# Nanobody substitutions against a Streptomyces winged helix-turn-helix protein

The surface this nanobody covers runs from an arginine-rich helix, through a loop of glycine and prolines, to a short strand and the arginine just beyond it. It belongs to the target, a winged helix-turn-helix domain-containing protein from Streptomyces. All structures and effects described here are computed, and none is measured.

Target sequence: SVGVSSTVRPPLRYGDLELDETTYSVHRAGRTVELTPTEYALLRFLVRNAGRTVPKEQLLRHVWQYEHTPPESTVVETYISYLRRKLAALGPPLITTRRGVGYGLA

Starting nanobody (VHH), 119 residues: QVQLQESGGGLVQAGGSLRLSCAASGTISSDYMWGWYRQAPGKQREWVAGIDSDGETYYADFVKGRFTISRDNAKNTVFLQMNSLKPEDTAVYYCNRRLESIPSRKGPWGKGTQVTVSS

Co-folded model of the target and the binder:
């Protein structure tokens, strides 16, 4: 195989999204999308779980390191909205909502 | 299968405005996500704008600021107000509707409505 060093990894891909796990850069349809570190972490987690609906509690644990879901937290909803808006600049919405269950990439 | 009927297109001079409408047959619900797409001759269909079930609006970067998407759930209708039109906006415009829990789909598509912007 190509002797790919530990510093070079294949990017994560979903549809027209490409996430470079070395540089933490994101492209949609070949164009750069500027994400904050939290937005990147959220998107990466959704991509790694593509095909599944990810519960809000799981997102809180893995993206925000919360051990328990606060009853009235809206941080997940807020960051999903930020991510949707940034990604929509370059294509139709990718992130699905299953109300009462969670979020995903189908 | 839902039927989609776009209207409101026409010939307009650069700098002008048009308002597109799209009516869907079938179930009236606020759970739908709506989108507008366009296709110029010889090009692939491209995303223009969308509105989700919560009423949040989304725009492709090339149209942000000039177009406004809105909807009337009671009439099962989505609209696209297009201002400051440019010759580059010349295309057939299509709407699309889907449940938000279902991923984006390629179709079904209506016949579309022609928008022609003269310089």
């Amino acid at each position: 195989s190509v002797g790919v060093s530990s510093t070079v990894r294949p990017p994560l891909r979903y549809g027209d999204l490409e996430l470079d796990e070395t540089t933490y850069s994101v492209h949609r349809a070949g164009r750069t999308v500027e994400l904050t570190p939290t937005e990147y972490a959220l998107l990466r987690f959704l991509v790694r779980n593509a095909g599944r609906t990810v519960p809000k509690e799981q997102l809180l644990r893995h993206v925000w390191q919360y051990e328990h879901t606060p009853p009235e937290s809206t941080v997940v909803e807020t960051y999903i909205s930020y991510l949707r808006r940034k990604l929509a600049a370059l294509g139709p919405p990718l992130i699905t909502t299953r109300r009462g269950v969670g979020y995903g990439l189908a | 299968q839902v039927q989609l009927q776009e209207s409101g297109g026409g010939l307009v001079q650069a700098g002008g405005s048009l308002r597109l409408s799209c009516a869907a047959s079938g179930t009236i619900s606020s759970d739908y996500m709506w989108g507008w797409y366009r296709q110029a001759p010889g090009k692939q269909r491209e995303w223009v704008a969308g509105i989700d079930s919560d009423g949040e609006t989304y725009y492709a970067d090339f149209v942000k600021g000039r177009f406004t998407i809105s909807r009337d759930n009671a009439k099962n209708t989505v609209f696209l107000q297009m201002n400051s039109l440019k010759p580059e906006d010349t295309a057939v415009y299509y709407c699309n509707r889907r449940l938000e829990s279902i991923p984006s789909r390629k179709g079904p598509w209506g016949k579309g409505t022609q928008v022609t912007v003269s310089s």

Residues are numbered sequentially along each chain, not by an antibody scheme. In the starting model, the binder's CDR2 reaches the target's helix at Arg84, Arg85 and Ala88, while CDR1 and the framework meet the target's Gly91–Pro93 loop. CDR3 lies along the strand around target Thr97. Each round alters the parent, meaning the best design so far, and is compared with it. All substitutions are in the binder.

## Round 1: p.Tyr58Lys

Following p.Tyr58Lys, predicted binding to the target is greatly reduced. In the parent, this CDR2 tyrosine rests against target Arg84, Arg85 and Ala88, whereas the variant has no reliable placement on the target. An aromatic ring offers a broad face to arginine side chains. Lysine removes that face and brings a positive charge close to two others, either of which could explain the loss. Tyr58 stays.

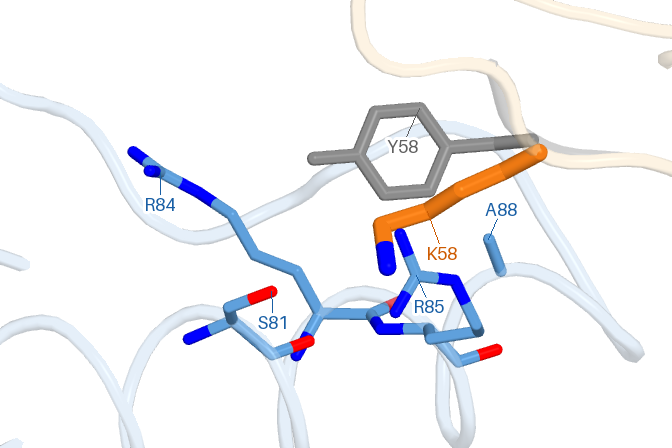
The p.Tyr58Lys variant laid onto the parent's pose near target Ser81, Arg84, Arg85 and Ala88, with the old side chain gray, the new one orange and target residues blue. Throughout, dashed lines are the polar contacts of just the one model drawn; some don't hold up in repeat predictions, and the text doesn't count them.

## Round 2: p.Ser53Glu

The change is p.Ser53Glu, and the binder's predicted hold on the target is far looser. Ser53 in CDR2 forms a hydrogen bond to target Arg99, but with glutamate the model finds no convincing complex. Although the charge suits an arginine, the longer side chain may not fit, or may be repelled by the binder's own Asp54 and Glu100, which already pair with Arg99. The parent is unchanged.

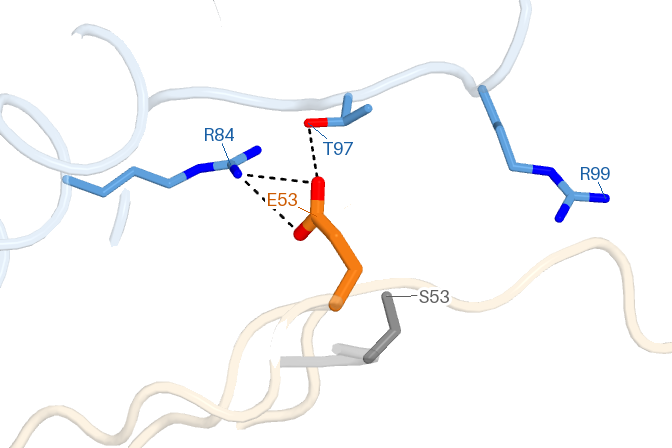
Close-up of p.Ser53Glu with target Arg84, Thr97 and Arg99.

## Round 3: p.Pro103Tyr

In this binder, p.Pro103Tyr sharply reduces predicted binding. Pro103 in CDR3 leans on Ala106, the last residue of the target chain, and the tyrosine variant cannot be positioned with confidence. Proline is compact and restricts the backbone, so tyrosine may crowd the site or let the loop lose its shape. Pro103 is retained.

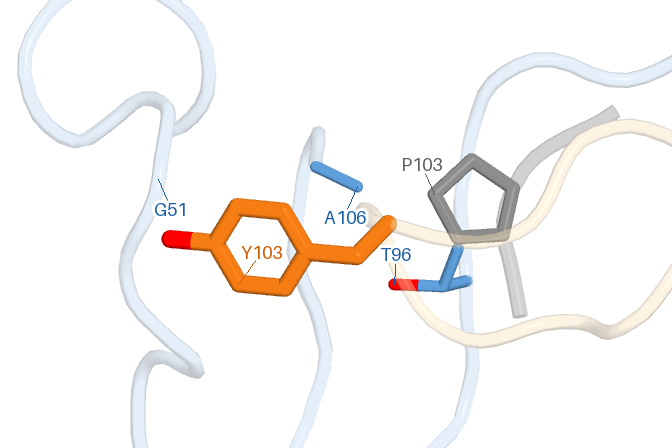
The p.Pro103Tyr variant laid onto the parent's pose near target Gly51, Thr96 and Ala106.

## Round 4: p.Tyr58Asp

The p.Tyr58Asp variant is predicted to bind the target much worse. The ring's contacts with target Arg84, Arg85 and Ala88 give way to an uncertain binding mode. Aspartate has the charge to complement those arginines, yet it fails as lysine does, which suggests that losing the tyrosine matters more than the charge replacing it. The substitution is dropped.

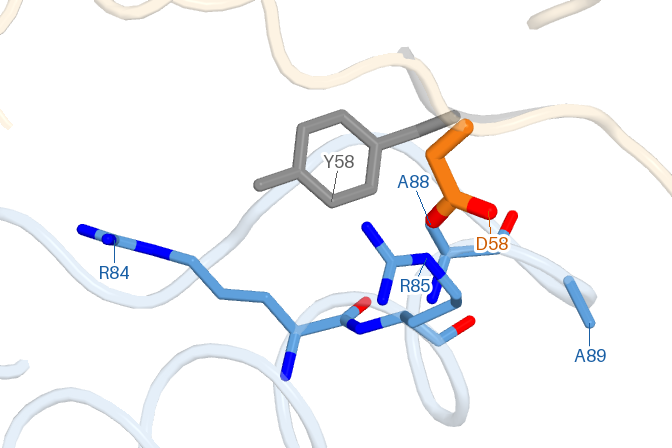
The p.Tyr58Asp variant laid onto the parent's pose near target Arg84, Arg85, Ala88 and Ala89.

## Round 5: p.Ile102Glu

As for p.Ile102Glu, the binder ends up binding far worse in the prediction. Ile102 in CDR3 only grazes target Thr96, yet the variant has no dependable bound arrangement. So small a contact does not explain the result. A second acid near the binder's Glu100 might disturb the loop, but that is conjecture. The parent carries on.

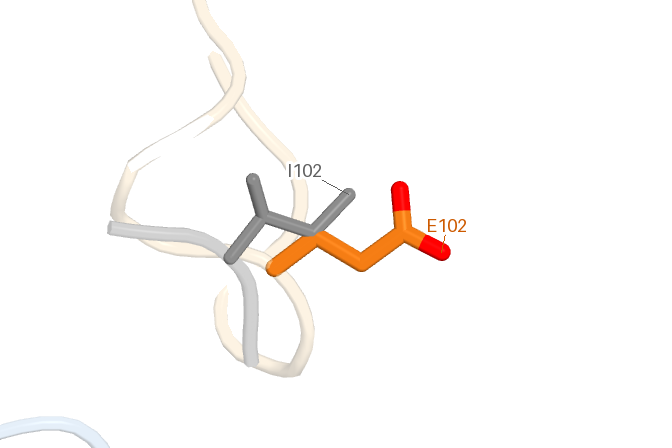
The p.Ile102Glu variant laid onto the parent's pose, with no target residue close enough to draw.

## Round 6: p.Glu56Lys

Think of p.Glu56Lys as a large downgrade to predicted binding. Glu56 in CDR2 forms a salt bridge with Arg85 on the target's helix, and with lysine the model no longer settles on a complex. Reversing the charge removes an attraction and probably adds a repulsion. Glu56 stays.

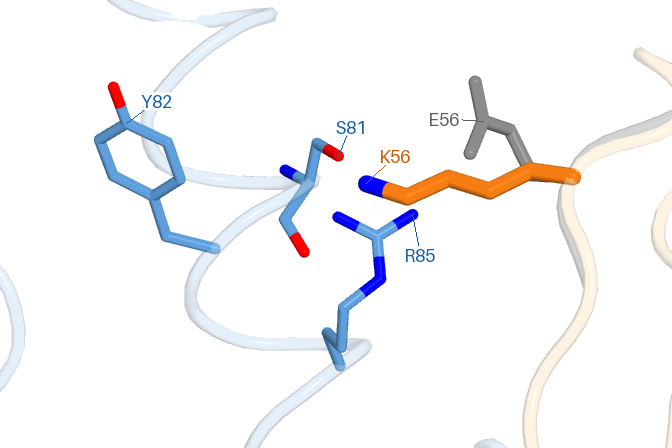
The p.Glu56Lys variant laid onto the parent's pose near target Ser81, Tyr82 and Arg85.

## Round 7: p.Tyr58Leu

Following p.Tyr58Leu, computed binding falls steeply. Where tyrosine spans target Arg84, Arg85 and Ala88, leucine yields no trustworthy interface. Leucine is uncharged and hydrophobic, so nonpolar bulk alone seems insufficient. Its branched side chain lacks the flat face and reach of the ring. It is not carried forward.

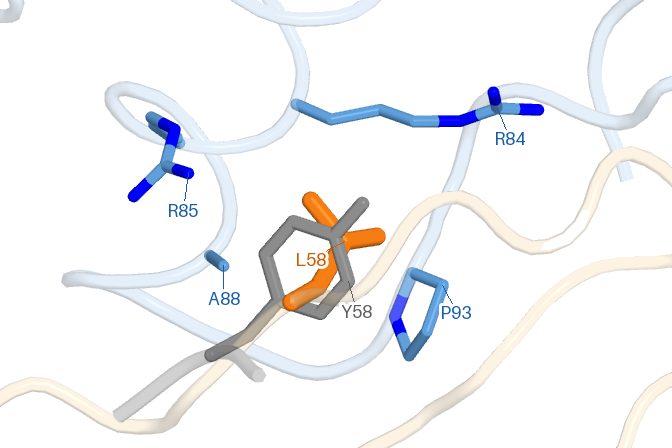
Close-up of p.Tyr58Leu with target Arg84, Arg85, Ala88 and Pro93.

## Round 8: p.Glu56Tyr

With the change p.Glu56Tyr, the modelled hold on the target is much looser. The parent's salt bridge to target Arg85 is no longer possible, and the binder's placement becomes unclear. Tyrosine can lie against an arginine, but evidently does not replace the acid here. Since both a neutral and a positive residue fail, the negative charge itself probably matters. The parent keeps Glu56.

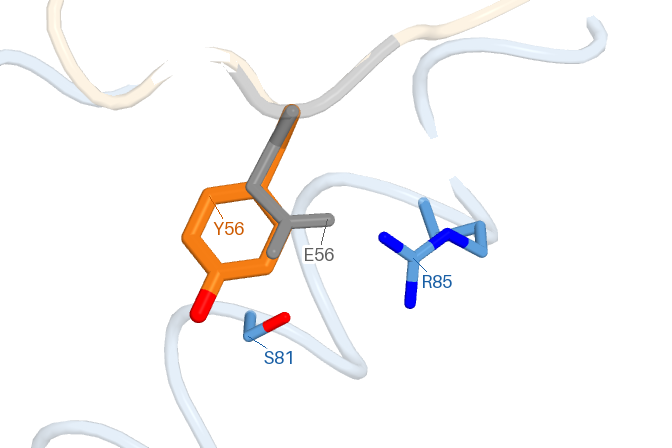
The p.Glu56Tyr variant laid onto the parent's pose near target Ser81 and Arg85.

## Round 9: p.Tyr59Ser

In this binder, p.Tyr59Ser does not appreciably alter predicted binding. Both residues at this CDR2 position just brush target Ala88 and Ala89. Unlike its neighbor at 58, this ring seems to add little to the interface. With no gain, the parent keeps Tyr59.

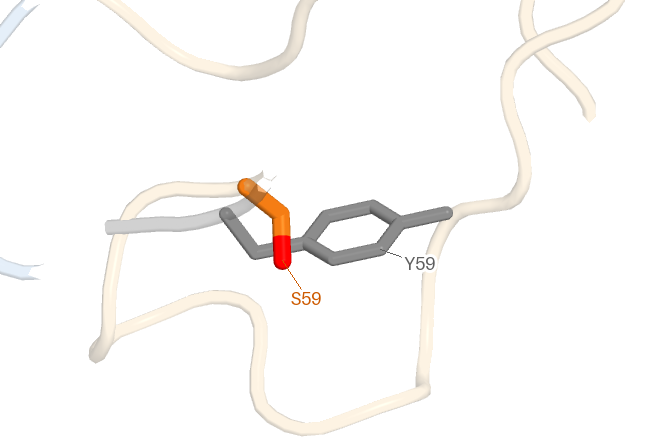
Close-up of p.Tyr59Ser, with no target residue near enough to show.

## Round 10: p.Glu100Thr

The p.Glu100Thr variant binds the target far worse in the model. Glu100 in CDR3 forms salt bridges with both target Arg84 and Arg99 and sits against Thr97, while the variant has no well-defined position on the target. Short, neutral threonine cannot link the two arginines, which is the likely cause. Glu100 is retained.

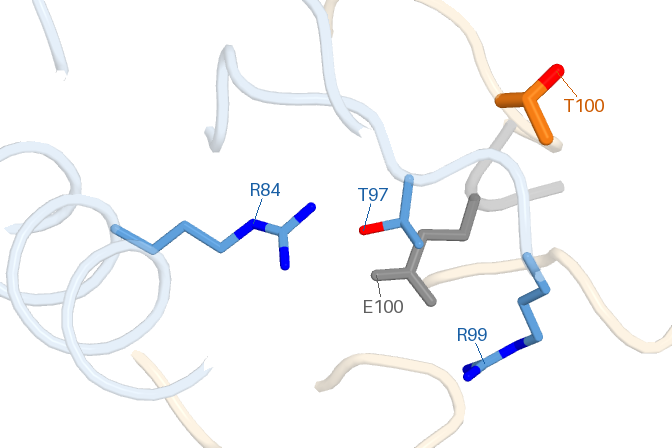
The p.Glu100Thr variant laid onto the parent's pose near target Arg84, Thr97 and Arg99.

## Round 11: p.Ile102Arg

As for p.Ile102Arg, the binder is predicted to end up binding better. Arginine makes the same glancing contact with target Thr96 as isoleucine, so the contacts do not account for the gain. Given the result with glutamate, charge at this position may affect the shape or electrostatics of CDR3. The variant becomes the parent.

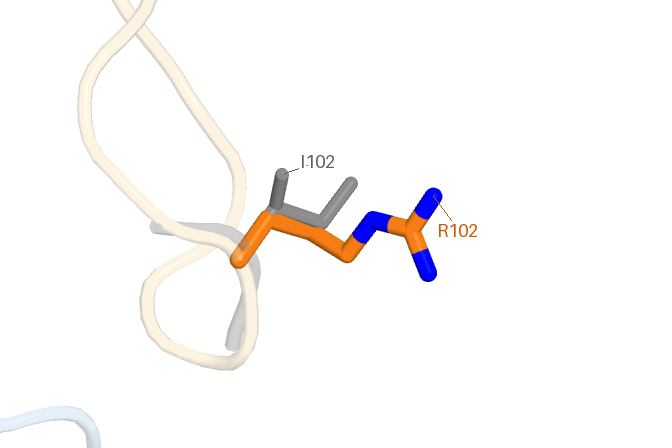
Close-up of p.Ile102Arg, with no target residue close enough to draw.

## Round 12: p.Met33Trp

Think of p.Met33Trp as a major downgrade to computed binding. Met33 in CDR1 lies against target Pro93. Tryptophan touches both Pro92 and Pro93, but the binder shifts on the target. Its framework Trp47 gains target Leu90 and loses Pro93, and its Ser53 and Asp54 both let go of target Arg99. The larger ring appears to win local contact at the expense of the wider fit. Met33 stays in the parent.

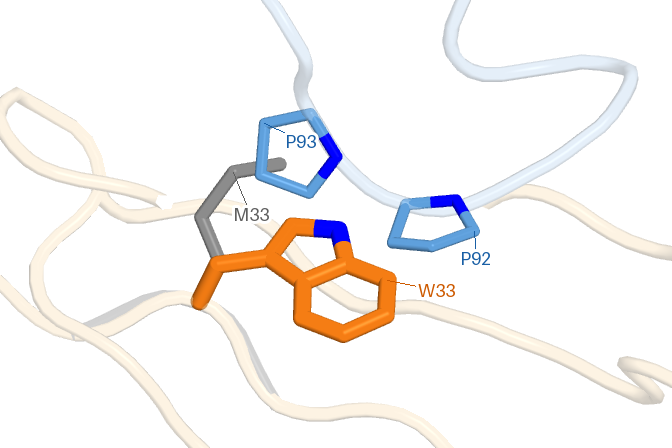
Close-up of p.Met33Trp with target Pro92 and Pro93, the parent laid onto the variant's pose.

## Round 13: p.Tyr58His

Following p.Tyr58His, predicted binding is strongly reduced. Tyrosine's contacts with target Arg84, Arg85 and Ala88 are again replaced by an unresolved interface. Histidine is aromatic, but smaller and more polar. Together with lysine, aspartate and leucine, it points to a need for tyrosine's large ring, its hydroxyl, or both. The substitution is discarded.

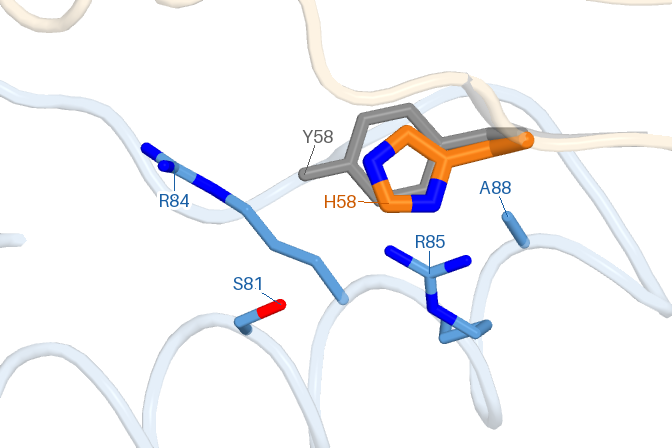
The p.Tyr58His variant laid onto the parent's pose near target Ser81, Arg84, Arg85 and Ala88.

## Round 14: p.Ser104Pro

The change p.Ser104Pro gives a tighter predicted hold on the target. Ser104 in CDR3 forms a hydrogen bond to the backbone of target Pro93. Proline gives this up and nestles against target Pro92 and Leu94, while the binder's Tyr58 gains contact with Pro93. A nonpolar ring plausibly suits this nonpolar stretch, and it may also stiffen CDR3. This variant is the new parent, carrying Arg102 and Pro104.

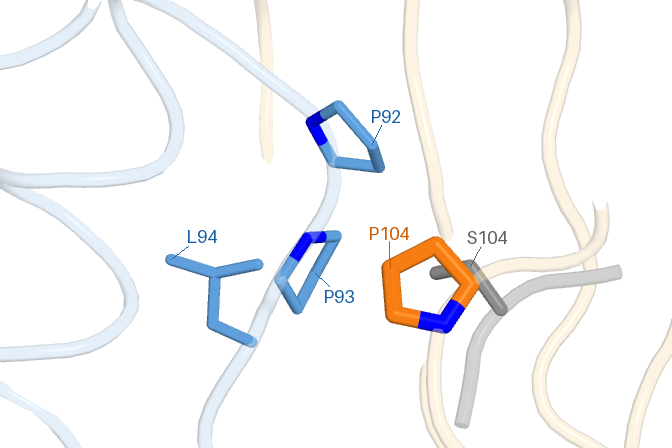
Close-up of p.Ser104Pro with target Pro92, Pro93 and Leu94.

## Round 15: p.Met33Trp

In this binder, which now has Pro104, p.Met33Trp greatly reduces predicted binding. Methionine contacts target Pro93, whereas the tryptophan variant gives no credible complex. Proline at 104 therefore does not rescue the substitution, and the ring probably remains hard to accommodate among these neighbors. The parent is unchanged.

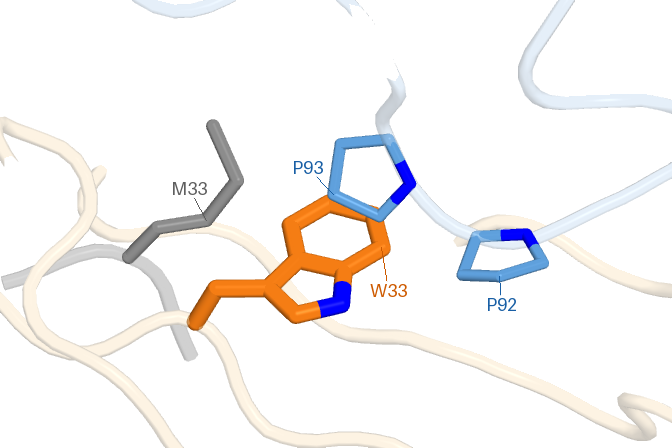
Close-up of p.Met33Trp with target Pro92 and Pro93.

## Round 16: p.Asp54Ser

The p.Asp54Ser variant is expected to bind the target about as well as the parent. Asp54 in CDR2 forms a salt bridge with target Arg99, and serine makes no lasting contact with the target. This bridge seems dispensable, perhaps because the binder's Ser53 and Glu100 can also engage Arg99. Asp54 stays, as the substitution offers no advantage.

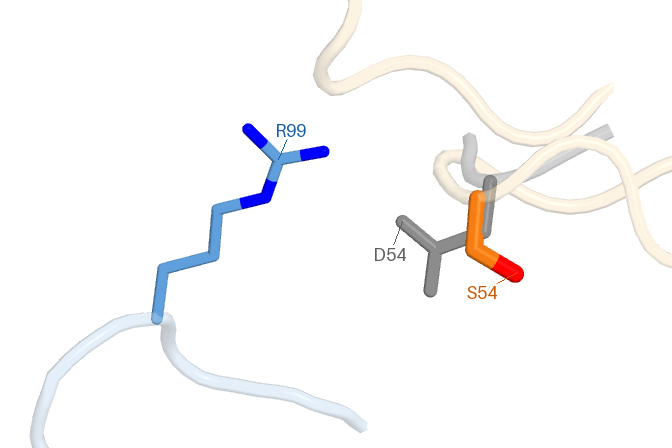
Close-up of p.Asp54Ser with target Arg99.

## Round 17: p.Met33Trp, p.Arg98Trp and p.Ser101Asp

As for p.Met33Trp, p.Arg98Trp and p.Ser101Asp together, the binder ends up with better predicted binding. In CDR1, Trp33 keeps methionine's contact with target Pro93 and also reaches Arg84. In CDR3, the binder's Arg98 trades a hydrogen bond to the Pro93 backbone for tryptophan's packing against that proline. Asp101 preserves serine's backbone-to-backbone hydrogen bond with target Thr97, but loses its contact with the target's Arg98.

Elsewhere, the binder's Trp47 gains a hydrogen bond to the backbone of target Gly91. Its Tyr58 loses target Pro93, and its Pro104 loses Pro92 and Leu94.

Aromatic rings pair well with proline, and replacing the binder's Arg98 may let Trp33 fit where it does not on its own. The group also makes the binder more negative against a basic surface. No variant isolates the source of the gain, so it belongs to the three jointly, and all pass into the new parent.

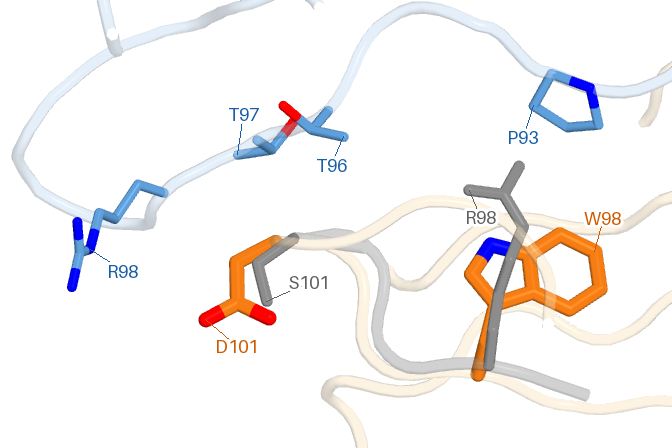
Close-up of p.Ser101Asp and p.Arg98Trp with target Pro93, Thr96, Thr97 and Arg98.

## Round 18: p.Ser29Phe, p.Trp34Met and p.Lys106Ser

Think of p.Ser29Phe, p.Trp34Met and p.Lys106Ser combined as a severe downgrade to predicted binding. The binder's Ser29 and Trp34 in CDR1 and Lys106 in CDR3 make no consistent contact with the target, yet the variant cannot be placed reliably. Direct contacts offer no explanation. The loops may lose internal support, but no single substitution can be blamed. The parent stands.

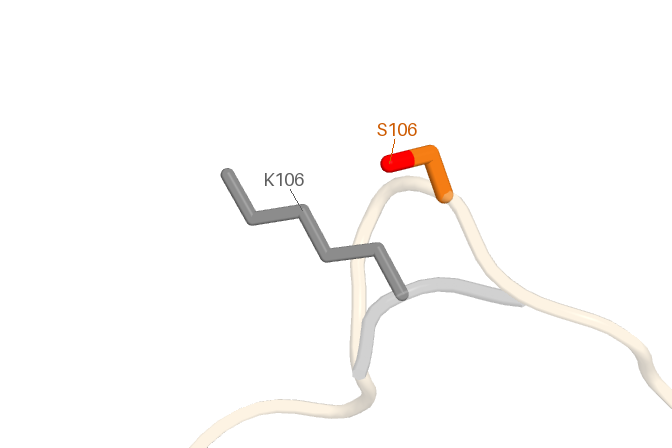
Close-up of p.Lys106Ser, the variant laid onto the parent's pose, with no target residue near enough to show.

## The resulting design

The best design comes from round 17 and carries p.Met33Trp, p.Arg98Trp, p.Ser101Asp, p.Ile102Arg and p.Ser104Pro. It is predicted to bind far better than the starting nanobody, with a confidently modelled interface.

Final sequence: QVQLQESGGGLVQAGGSLRLSCAASGTISSDYWWGWYRQAPGKQREWVAGIDSDGETYYADFVKGRFTISRDNAKNTVFLQMNSLKPEDTAVYYCNRWLEDRPPRKGPWGKGTQVTVSS

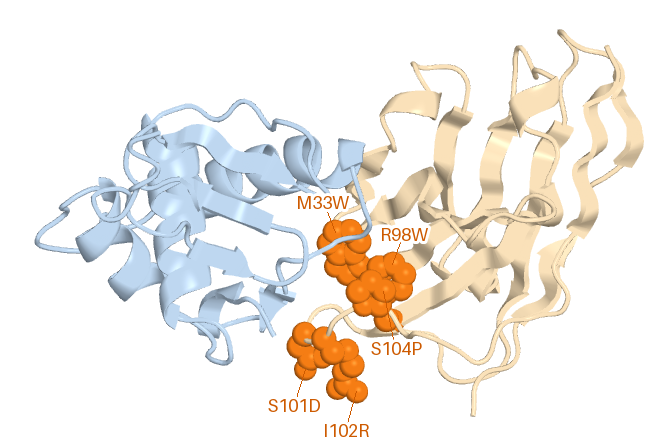
The whole final complex, with the target pale blue, the binder pale orange and side chains that differ from the start as orange spheres.

## What the target wants from a binder

At the target's arginines, the predictions favor acids in particular places: binder Glu56 for Arg85 and Glu100 for Arg99, the latter also pairing with Arg84 in the starting model. They favor tyrosine at binder position 58, across target Arg84, Arg85 and Ala88, and small Ser53 beside Arg99. The binder's Asp54 and Tyr59 each tolerate serine. Its framework Asp61 pairs with target Arg31, though no round tests this.

Around target Pro93, the models favor ring-shaped side chains: binder Trp47, also untested, and Trp33 and Trp98 as introduced together with Asp101. Along the target's strand, binder residues 100 and 101 form backbone hydrogen bonds to Thr97, and compact Pro103 meets Ala106. Arg102 and Pro104 each improve predicted binding, although neither is a steady contact in the final model.

The predictions argue against replacing Tyr58 or Pro103, removing the acids at 56 or 100, placing glutamate at 53 or 102, introducing Trp33 alone, and changing 29, 34 and 106 together as in round 18. Negative charge appears useful only where it fits, and even residues that hardly touch the target can change the predicted outcome.